Designing a minibinder against a Parapedobacter nucleoside deaminase

The target is a nucleoside deaminase from Parapedobacter, and the sequence shown may be one domain of the protein. The site is a surface of helices, strands and loops that mixes acidic side chains with aromatic and other nonpolar ones. Every structure and every verdict on binding here comes from computation, with no experiment behind it.

Target sequence: MTASPENHHIHLQRCIDLAKQALDEGNDPFGSLLLSAEGEVLFEDYNHTVNGNKMLHPELAIAQWAVENMTEEERATAVVYTSGEHCAMCSAAHAWVGLGKIVYATSAKQLGKWMSEFNAEPPPIRLLGIKDIAPAIETEGPFEEFAEEIRELHKNNMEPRNRENPDL

Starting binder sequence: QPLPTAAQVEQRIEAVKQEQDRVRQRLLRVMASGLPDAPARARRLQQRFLRLQQQIARLFSQLHKARKRDRAAAQ

Predicted complex (target, then binder):
Amino acid sequence: MTASPENHHIHLQRCIDLAKQALDEGNDPFGSLLLSAEGEVLFEDYNHTVNGNKMLHPELAIAQWAVENMTEEERATAVVYTSGEHCAMCSAAHAWVGLGKIVYATSAKQLGKWMSEFNAEPPPIRLLGIKDIAPAIETEGPFEEFAEEIRELHKNNMEPRNRENPDL
Amino acid sequence: QPLPTAAQVEQRIEAVKQEQDRVRQRLLRVMASGLPDAPARARRLQQRFLRLQQQIARLFSQLHKARKRDRAAAQ
């Protein structure tokens, strides 16, 4: 199913389901997928940070998979769907490997607002938007219809987990 | 002898995901056990979890190739 506006809800819902799986496994609730120009899901992943490697983001895994498996032209015409806007690390990786459009359900600005509402500890990096890092990346988002569902995932992650987990 | 179909690769992805979930559940039980060897057991289970994740990524590569073969055959 191609990356047209009428199909965004299907792909974004899959990203949210992956984010729920991440949360169920004790990770931060983020999920992403890679769509070909022909509308095939080529790769999908979710956040795997529970065991201490805070770099295990689905968007980074997508960029690494894409450079290993796709031609430059295939990457440039692919679309990445994600439950949350790429952070600075992932935005840079996306740009360096020449991936195409990003469609995100919720923005970094929304996440920052929710972290403040939940009294979460601030992250070690600024919550910049994708275009603050890589202005040439075409983006589409946020989509208000997903905001409350994703906010609840972050609430469940941050409010019960304001204390550090000592072990994995 | 024959190369796997896209459907067969998709089935393998689901099977590996199910095995990965079983490893995760064992990891959680080991972490909750409080036994003196729990940290070493947890580390081995986490390594297995990560190897299965890498296998899933390779299976997505195989799926991509299988789908390209199917498109070429249909032309």

The binder has 75 residues and meets the target with two helices. Each mutant is made from the best design so far and compared with it, beginning with the starting binder. Target residues are always marked as the target's, and all others belong to the binder.

1. Our budget only covers mutants predicted to bind better, so does R67Y qualify? It doesn't; predicted binding falls sharply. R67, on helix 2, rests against target E40 and hydrogen bonds to the backbone of target V41. Tyrosine still lies against the glutamate, but it loses the hydrogen bond and brings no positive charge to this acidic spot, which probably explains the fall. New contacts from F60 to target L42 and from R71 to target E38 do not make up for it.

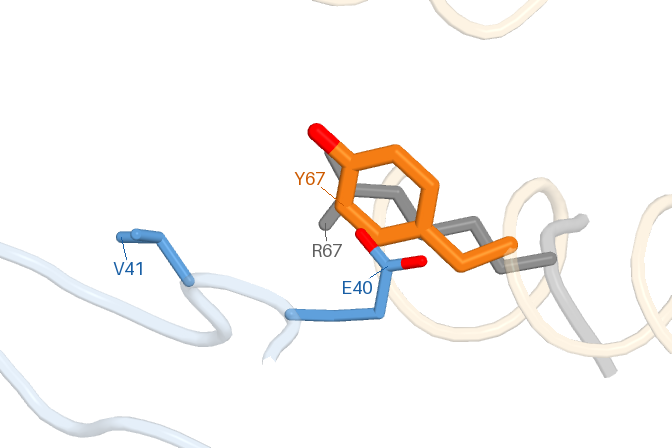
R67Y is shown beside target E40 and V41, with the old side chain in gray, the new one in orange and target residues in blue, as in all the close-ups. Dashes in these pictures mark polar contacts in a single prediction; the text counts only contacts that most of the models share.

2. Could you say whether the binder is expected to attach better after R24K and R71Y together? No, it is expected to attach far less well. R24, on helix 1, forms a salt bridge with target E25, and R71, on helix 2, forms one with target E40. The mutant cannot be placed on the target with confidence, so its contacts are unknown. Lysine keeps its positive charge while tyrosine gives one up, but the pair does not tell us which change does the harm.

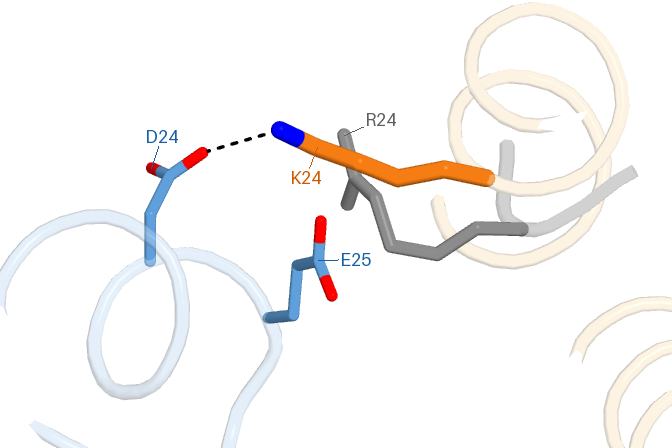
R24K is shown with target D24 and E25.

3. A quick question: does S61P improve predicted binding? No, it makes it much worse. S61, on helix 2, hydrogen bonds to target W65 and N69, and with proline there no reliable arrangement of the complex emerges. Proline has neither a hydroxyl nor a backbone NH, so it probably both removes those bonds and distorts the helix where it meets the target.

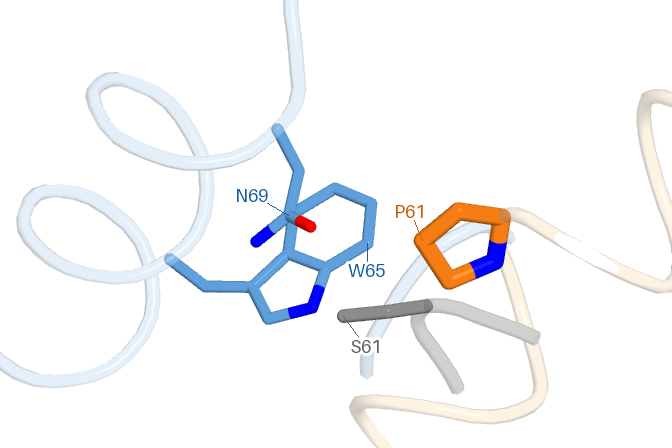
S61P is shown with target W65 and N69.

4. Does R24I earn a place in the budget? It doesn't; predicted binding is flat. Isoleucine gives up the salt bridge to target E25 and only brushes that residue and target V50. On helix 2, H64 loses touch with target W65, and K68 loses its salt bridge to target E74. That all this costs so little suggests that these contacts are not essential in the starting design.

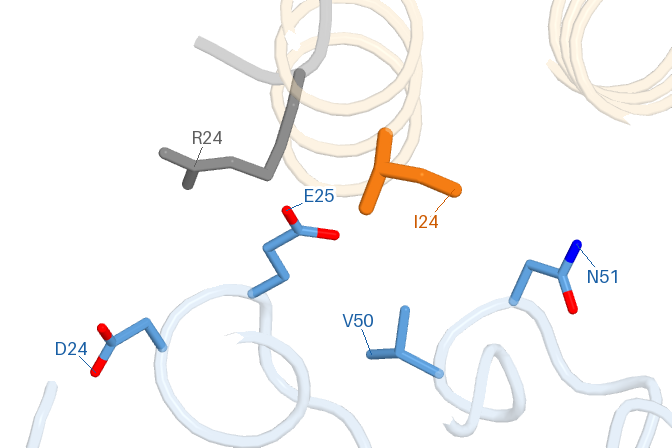
R24I is shown with target D24, E25, V50 and N51.

5. After K17R, is the binder expected to attach better than before? Yes, it attaches better in the model. K17, on helix 1, forms a salt bridge with target E44 but also sits near the like charge of target R14. Arginine shows neither interaction here and just grazes target E44, D45 and Y46. Elsewhere R24 settles against target V50, L27 meets target N51, and H64 hydrogen bonds to target E40, while the links from H64 to target W65 and from K68 to target E74 go. The gain may come from less repulsion or from this resettling, as the arginine's own light contacts hardly explain it. K17R is carried forward.

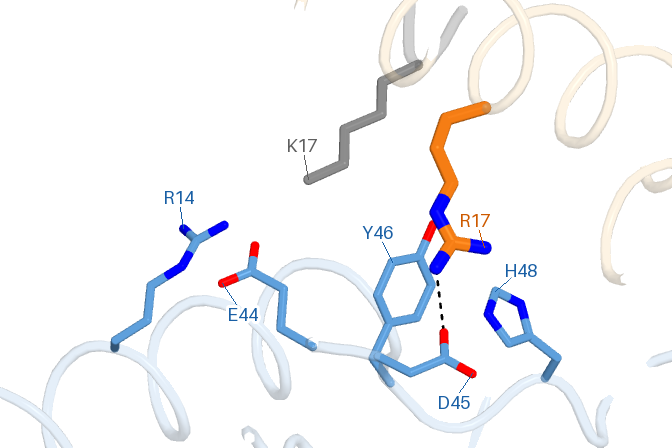
K17R is shown with target R14, E44, D45, Y46 and H48.

6. Do Q20M and L27I, both on helix 1, make for better predicted binding? No, for much worse. Q20 lightly touches target H48, and methionine trades that for an equally faint touch on target Y46. L27 lies against target N51, whereas isoleucine finds no lasting partner. Helix 2 makes some new contacts, but R24 leaves target V50, and the hydrogen bonds from Q53 to target D45 and from H64 to target E40 disappear. Isoleucine branches closer to the backbone and may fit less well than leucine, though either change could be responsible.

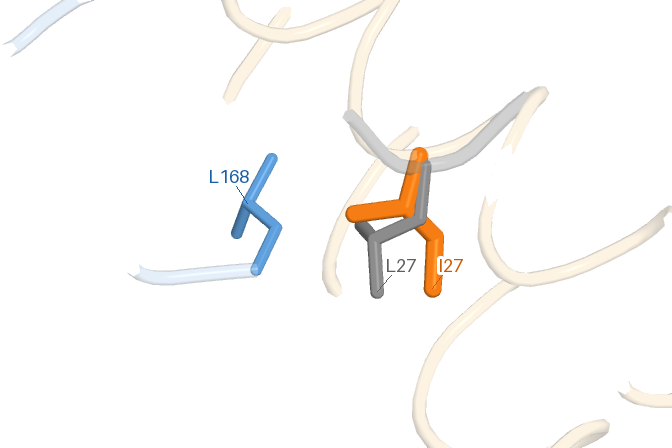
L27I is shown with target L168, with the old binder laid onto the new pose.

7. If we pay only for predicted gains, do R17Q and A57S together qualify? They don't; computed binding drops steeply. Glutamine loses the light contacts that R17 makes with target E44, D45 and Y46. On helix 2, serine keeps the backbone hydrogen bond that A57 makes with target W65. Removing a positive charge near acidic residues could hurt, and so could adding a hydroxyl near an aromatic patch, but this mutant cannot separate the two.

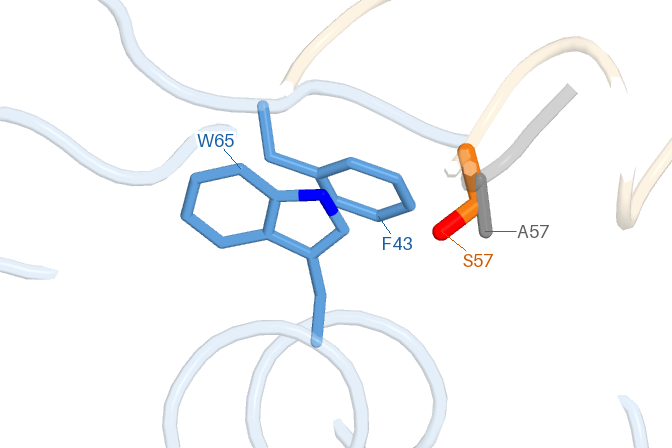
A57S is shown with target F43 and W65.

8. Would you expect firmer attachment after L27H and F60Y? No, the prediction is for far weaker attachment. F60, on helix 2, nestles against target F43, E44 and W65, while tyrosine only skims target L42 and W65. Histidine keeps just a trace of the contact between L27 and target N51, and H64 loses its hydrogen bond to target E40. The added hydroxyl may be hard to fit into a snug, largely nonpolar site, although the blame cannot be pinned on F60Y alone.

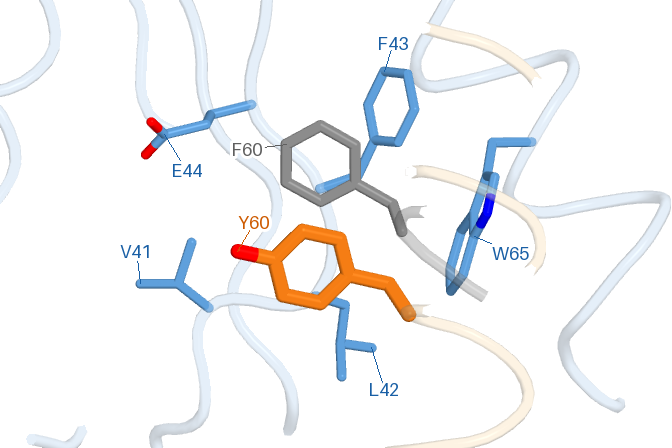
F60Y is shown with target V41, L42, F43, E44 and W65.

9. Does L27Q by itself help the binder bind in the model? No, modelled binding is much worse. Glutamine hydrogen bonds to target N51, where leucine simply rests against it. Q46 also bonds to that asparagine, and Q53 meets target H48. However, R24 loses both its contact with target V50 and a hydrogen bond to the backbone of target E25, and H64 lets go of target E40. New hydrogen bonds do not guarantee a better design. Leucine's shape and nonpolar surface may help seat helix 1, which would also fit the isoleucine and histidine mutants.

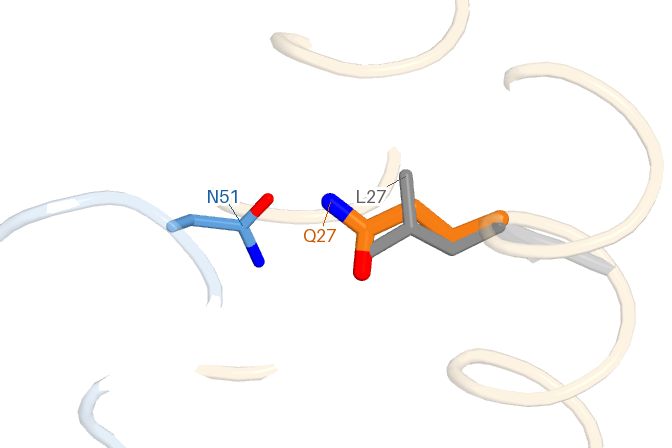
L27Q is shown with target N51, with the old binder laid onto the new pose.

10. Is R67Y worth the budget now that K17R is in place? It isn't; predicted binding falls a long way. In this design R67 has a salt bridge to target E40 as well as its hydrogen bond to the backbone of target V41. With tyrosine, the binder's position becomes uncertain. The same change has now done badly in two backgrounds, which points to a real role for arginine's charge and hydrogen bonding here.

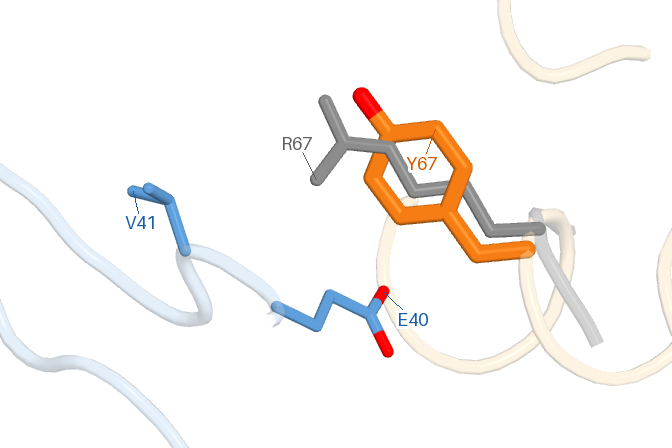
R67Y is shown with target E40 and V41, with the mutant laid onto the earlier design's pose.

11. Can you tell whether R17N and R67E give better computed attachment? They give much poorer attachment, and the model offers no trustworthy complex. Asparagine is shorter than R17 and uncharged, so it may fall short of target E44, D45 and Y46. Glutamate at 67 would turn the attraction to target E40 into repulsion. That agrees with the R67Y results, but neither change is tested alone.

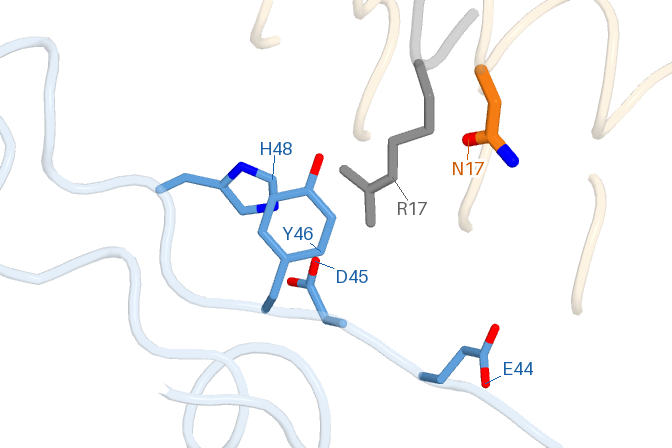
R17N is shown with target E44, D45, Y46 and H48.

12. Briefly, does L28N raise predicted binding? No, it lowers it. L28, on helix 1, grazes target V50 and N51, while asparagine holds no consistent contact, and the binder shifts on the target. F49 meets target E25, Q53 meets target H48 and A57 meets target F43, and D21 moves away from the like charge of target E25. R24, though, loses its hold on target V50 and the backbone of target E25. A small polar residue, which also favors a helix less than leucine does, may support this part of the binder poorly.

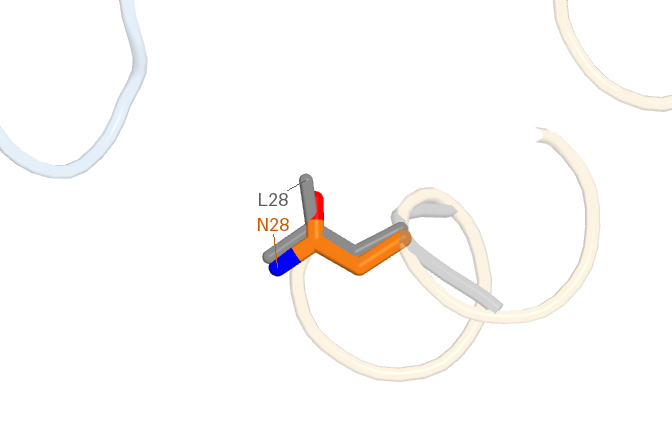
L28N is shown with the old binder laid onto the new pose, with no target residue close enough to be drawn.

13. On the same budget rule, does L28I qualify? It qualifies; predicted binding goes up. In place of leucine's faint contacts with target V50 and N51, isoleucine sits against target D24, and the binder shifts. R24 now lies along target Q21 and D24 and hydrogen bonds to target Q21. As with L28N, R24 gives up its earlier hold on target V50 and the backbone of target E25, and D21 escapes the nearby like charge, so those shared effects cannot explain the opposite outcomes. The likelier cause is that the branched, nonpolar side chain and R24 both find new partners on a target helix. L28I is carried forward.

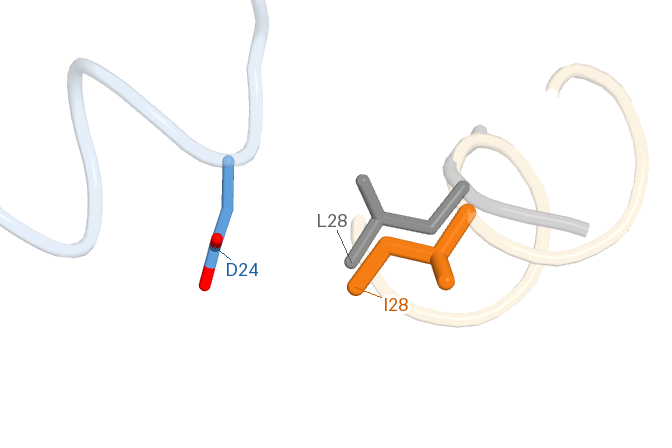
L28I is shown with target D24, with the old binder laid onto the new pose.

14. Is the binder expected to hold on better after R24Y? No, it is expected to hold on far less well. R24 now spans target Q21, D24 and E25, with a hydrogen bond to the first and a salt bridge to the last. Tyrosine keeps only target E25, touching it and bonding to its backbone. L27 loses that glutamate, and Q46 leaves it and target V50 for target N51, while Q53 gains a hydrogen bond to target H48. R24I makes little difference in the starting design, so either the shifted binder relies more on arginine or the bulky ring is itself a poor fit.

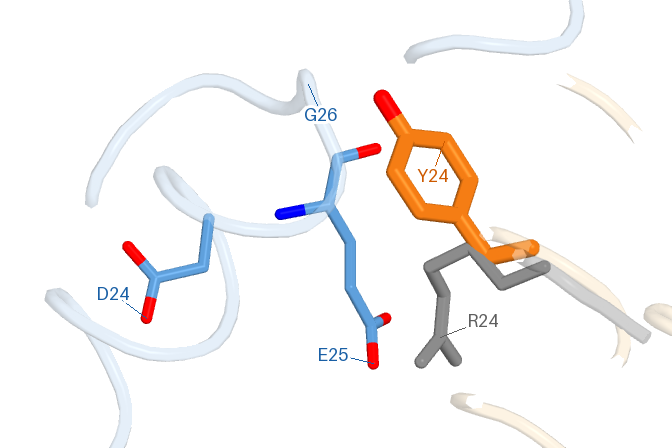
R24Y is shown with target D24, E25 and G26, with the old binder laid onto the new pose.

15. Do Q20R and F49L together improve modelled binding? Yes, it goes up. On helix 1, Q20 hydrogen bonds to target Y46, whereas arginine lies against that tyrosine, at the price of approaching the like charge of target R14. On helix 2, leucine keeps the contact that F49 makes with target E25. Arginine often sits well against aromatic rings, and the smaller leucine may ease the fit, but neither can be credited alone. Both changes are carried forward.

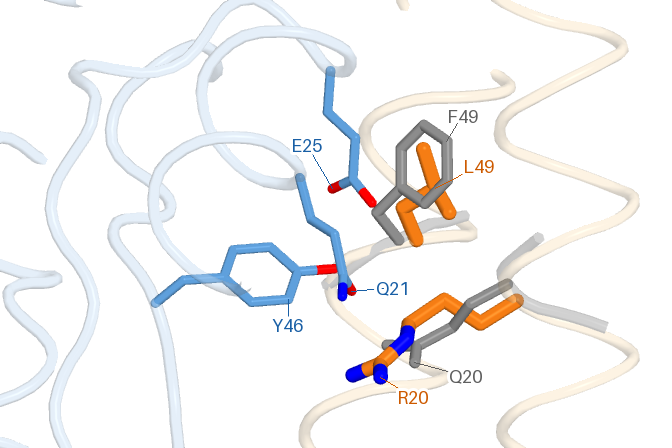
Q20R and F49L are shown with target Q21, E25 and Y46.

16. Does M31F deliver the predicted gain that our budget requires? It doesn't; computed binding is about level. M31, on helix 1, only just reaches target D24, while phenylalanine makes fuller contact with target E25. An aromatic ring beside an acidic side chain, probably at the rim of the interface, seems to add little. M31 stays.

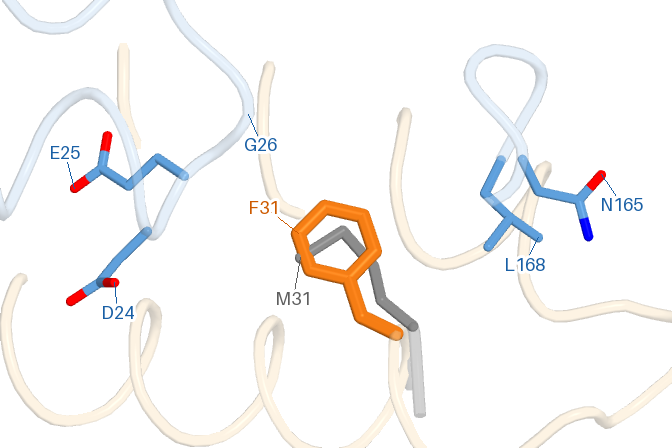
M31F is shown with target D24, E25, G26, N165 and L168.

17. Could you say whether M31Q is expected to attach better? No, it is expected to attach about as before. Glutamine brushes target D24 just as methionine does, and A57 loses its backbone hydrogen bond to target W65 without evident cost. With nonpolar, aromatic and polar residues faring alike, position 31 appears to be tolerant. M31 is kept.

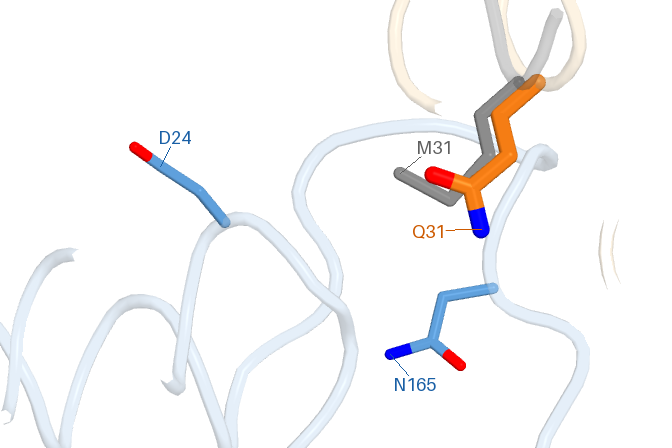
M31Q is shown with target D24 and N165.

The best design overall is mutant 15, which carries K17R, Q20R, L28I and F49L. It is predicted to bind far better than the starting binder, and its interface is modelled with confidence.

Final binder sequence: QPLPTAAQVEQRIEAVRQERDRVRQRLIRVMASGLPDAPARARRLQQRLLRLQQQIARLFSQLHKARKRDRAAAQ

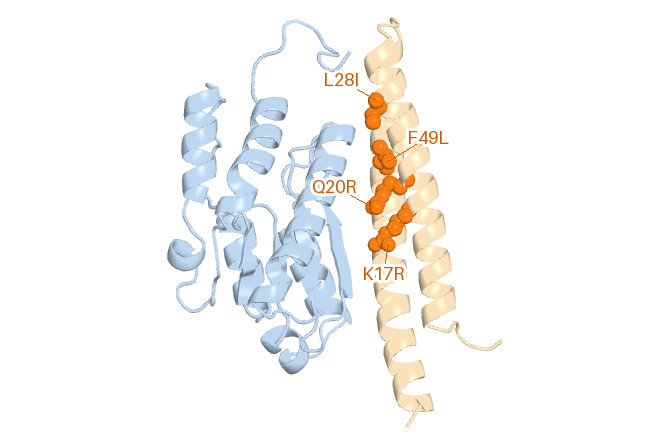
The whole final complex is shown with the target in pale blue, the binder in pale orange and the side chains that differ from the start as orange spheres.

On helix 1, the predictions favor long, positively charged side chains facing the target's acidic and aromatic residues. In the final model R17 forms a salt bridge with target E44, R20 lies on target Y46, and R24 bridges to target E25 while hydrogen bonding to target Q21 and Y46. R17 and R20 are tolerated despite the nearby target R14, though the support for R20 comes only from a paired change. Further along, the predictions favor aliphatic residues of the right shape, with leucine at 27 against target E25 and isoleucine at 28 against target D24. Position 31 accepts everything tried.

On helix 2, the predictions favor keeping F60 against target L42, F43, E44 and W65, flanked by the small A57 and the hydrogen-bonding S61, and keeping arginine at 67 for target E40 and the backbone of target V41. L49 rests on target E25 and R71 bridges to target E40, though these positions, like 57 and 60, are changed only in pairs. Q46, L50, Q53, H64 and K68 also contact the target but are never varied.

The predictions argue against proline at 61, tyrosine at 67, glutamine at 27, asparagine at 28 and, once I28 is present, tyrosine at 24. With less certainty, because the evidence comes from pairs, they also discourage a negative charge at 67, a neutral residue at 17 or 71, and an added hydroxyl at 57 or 60.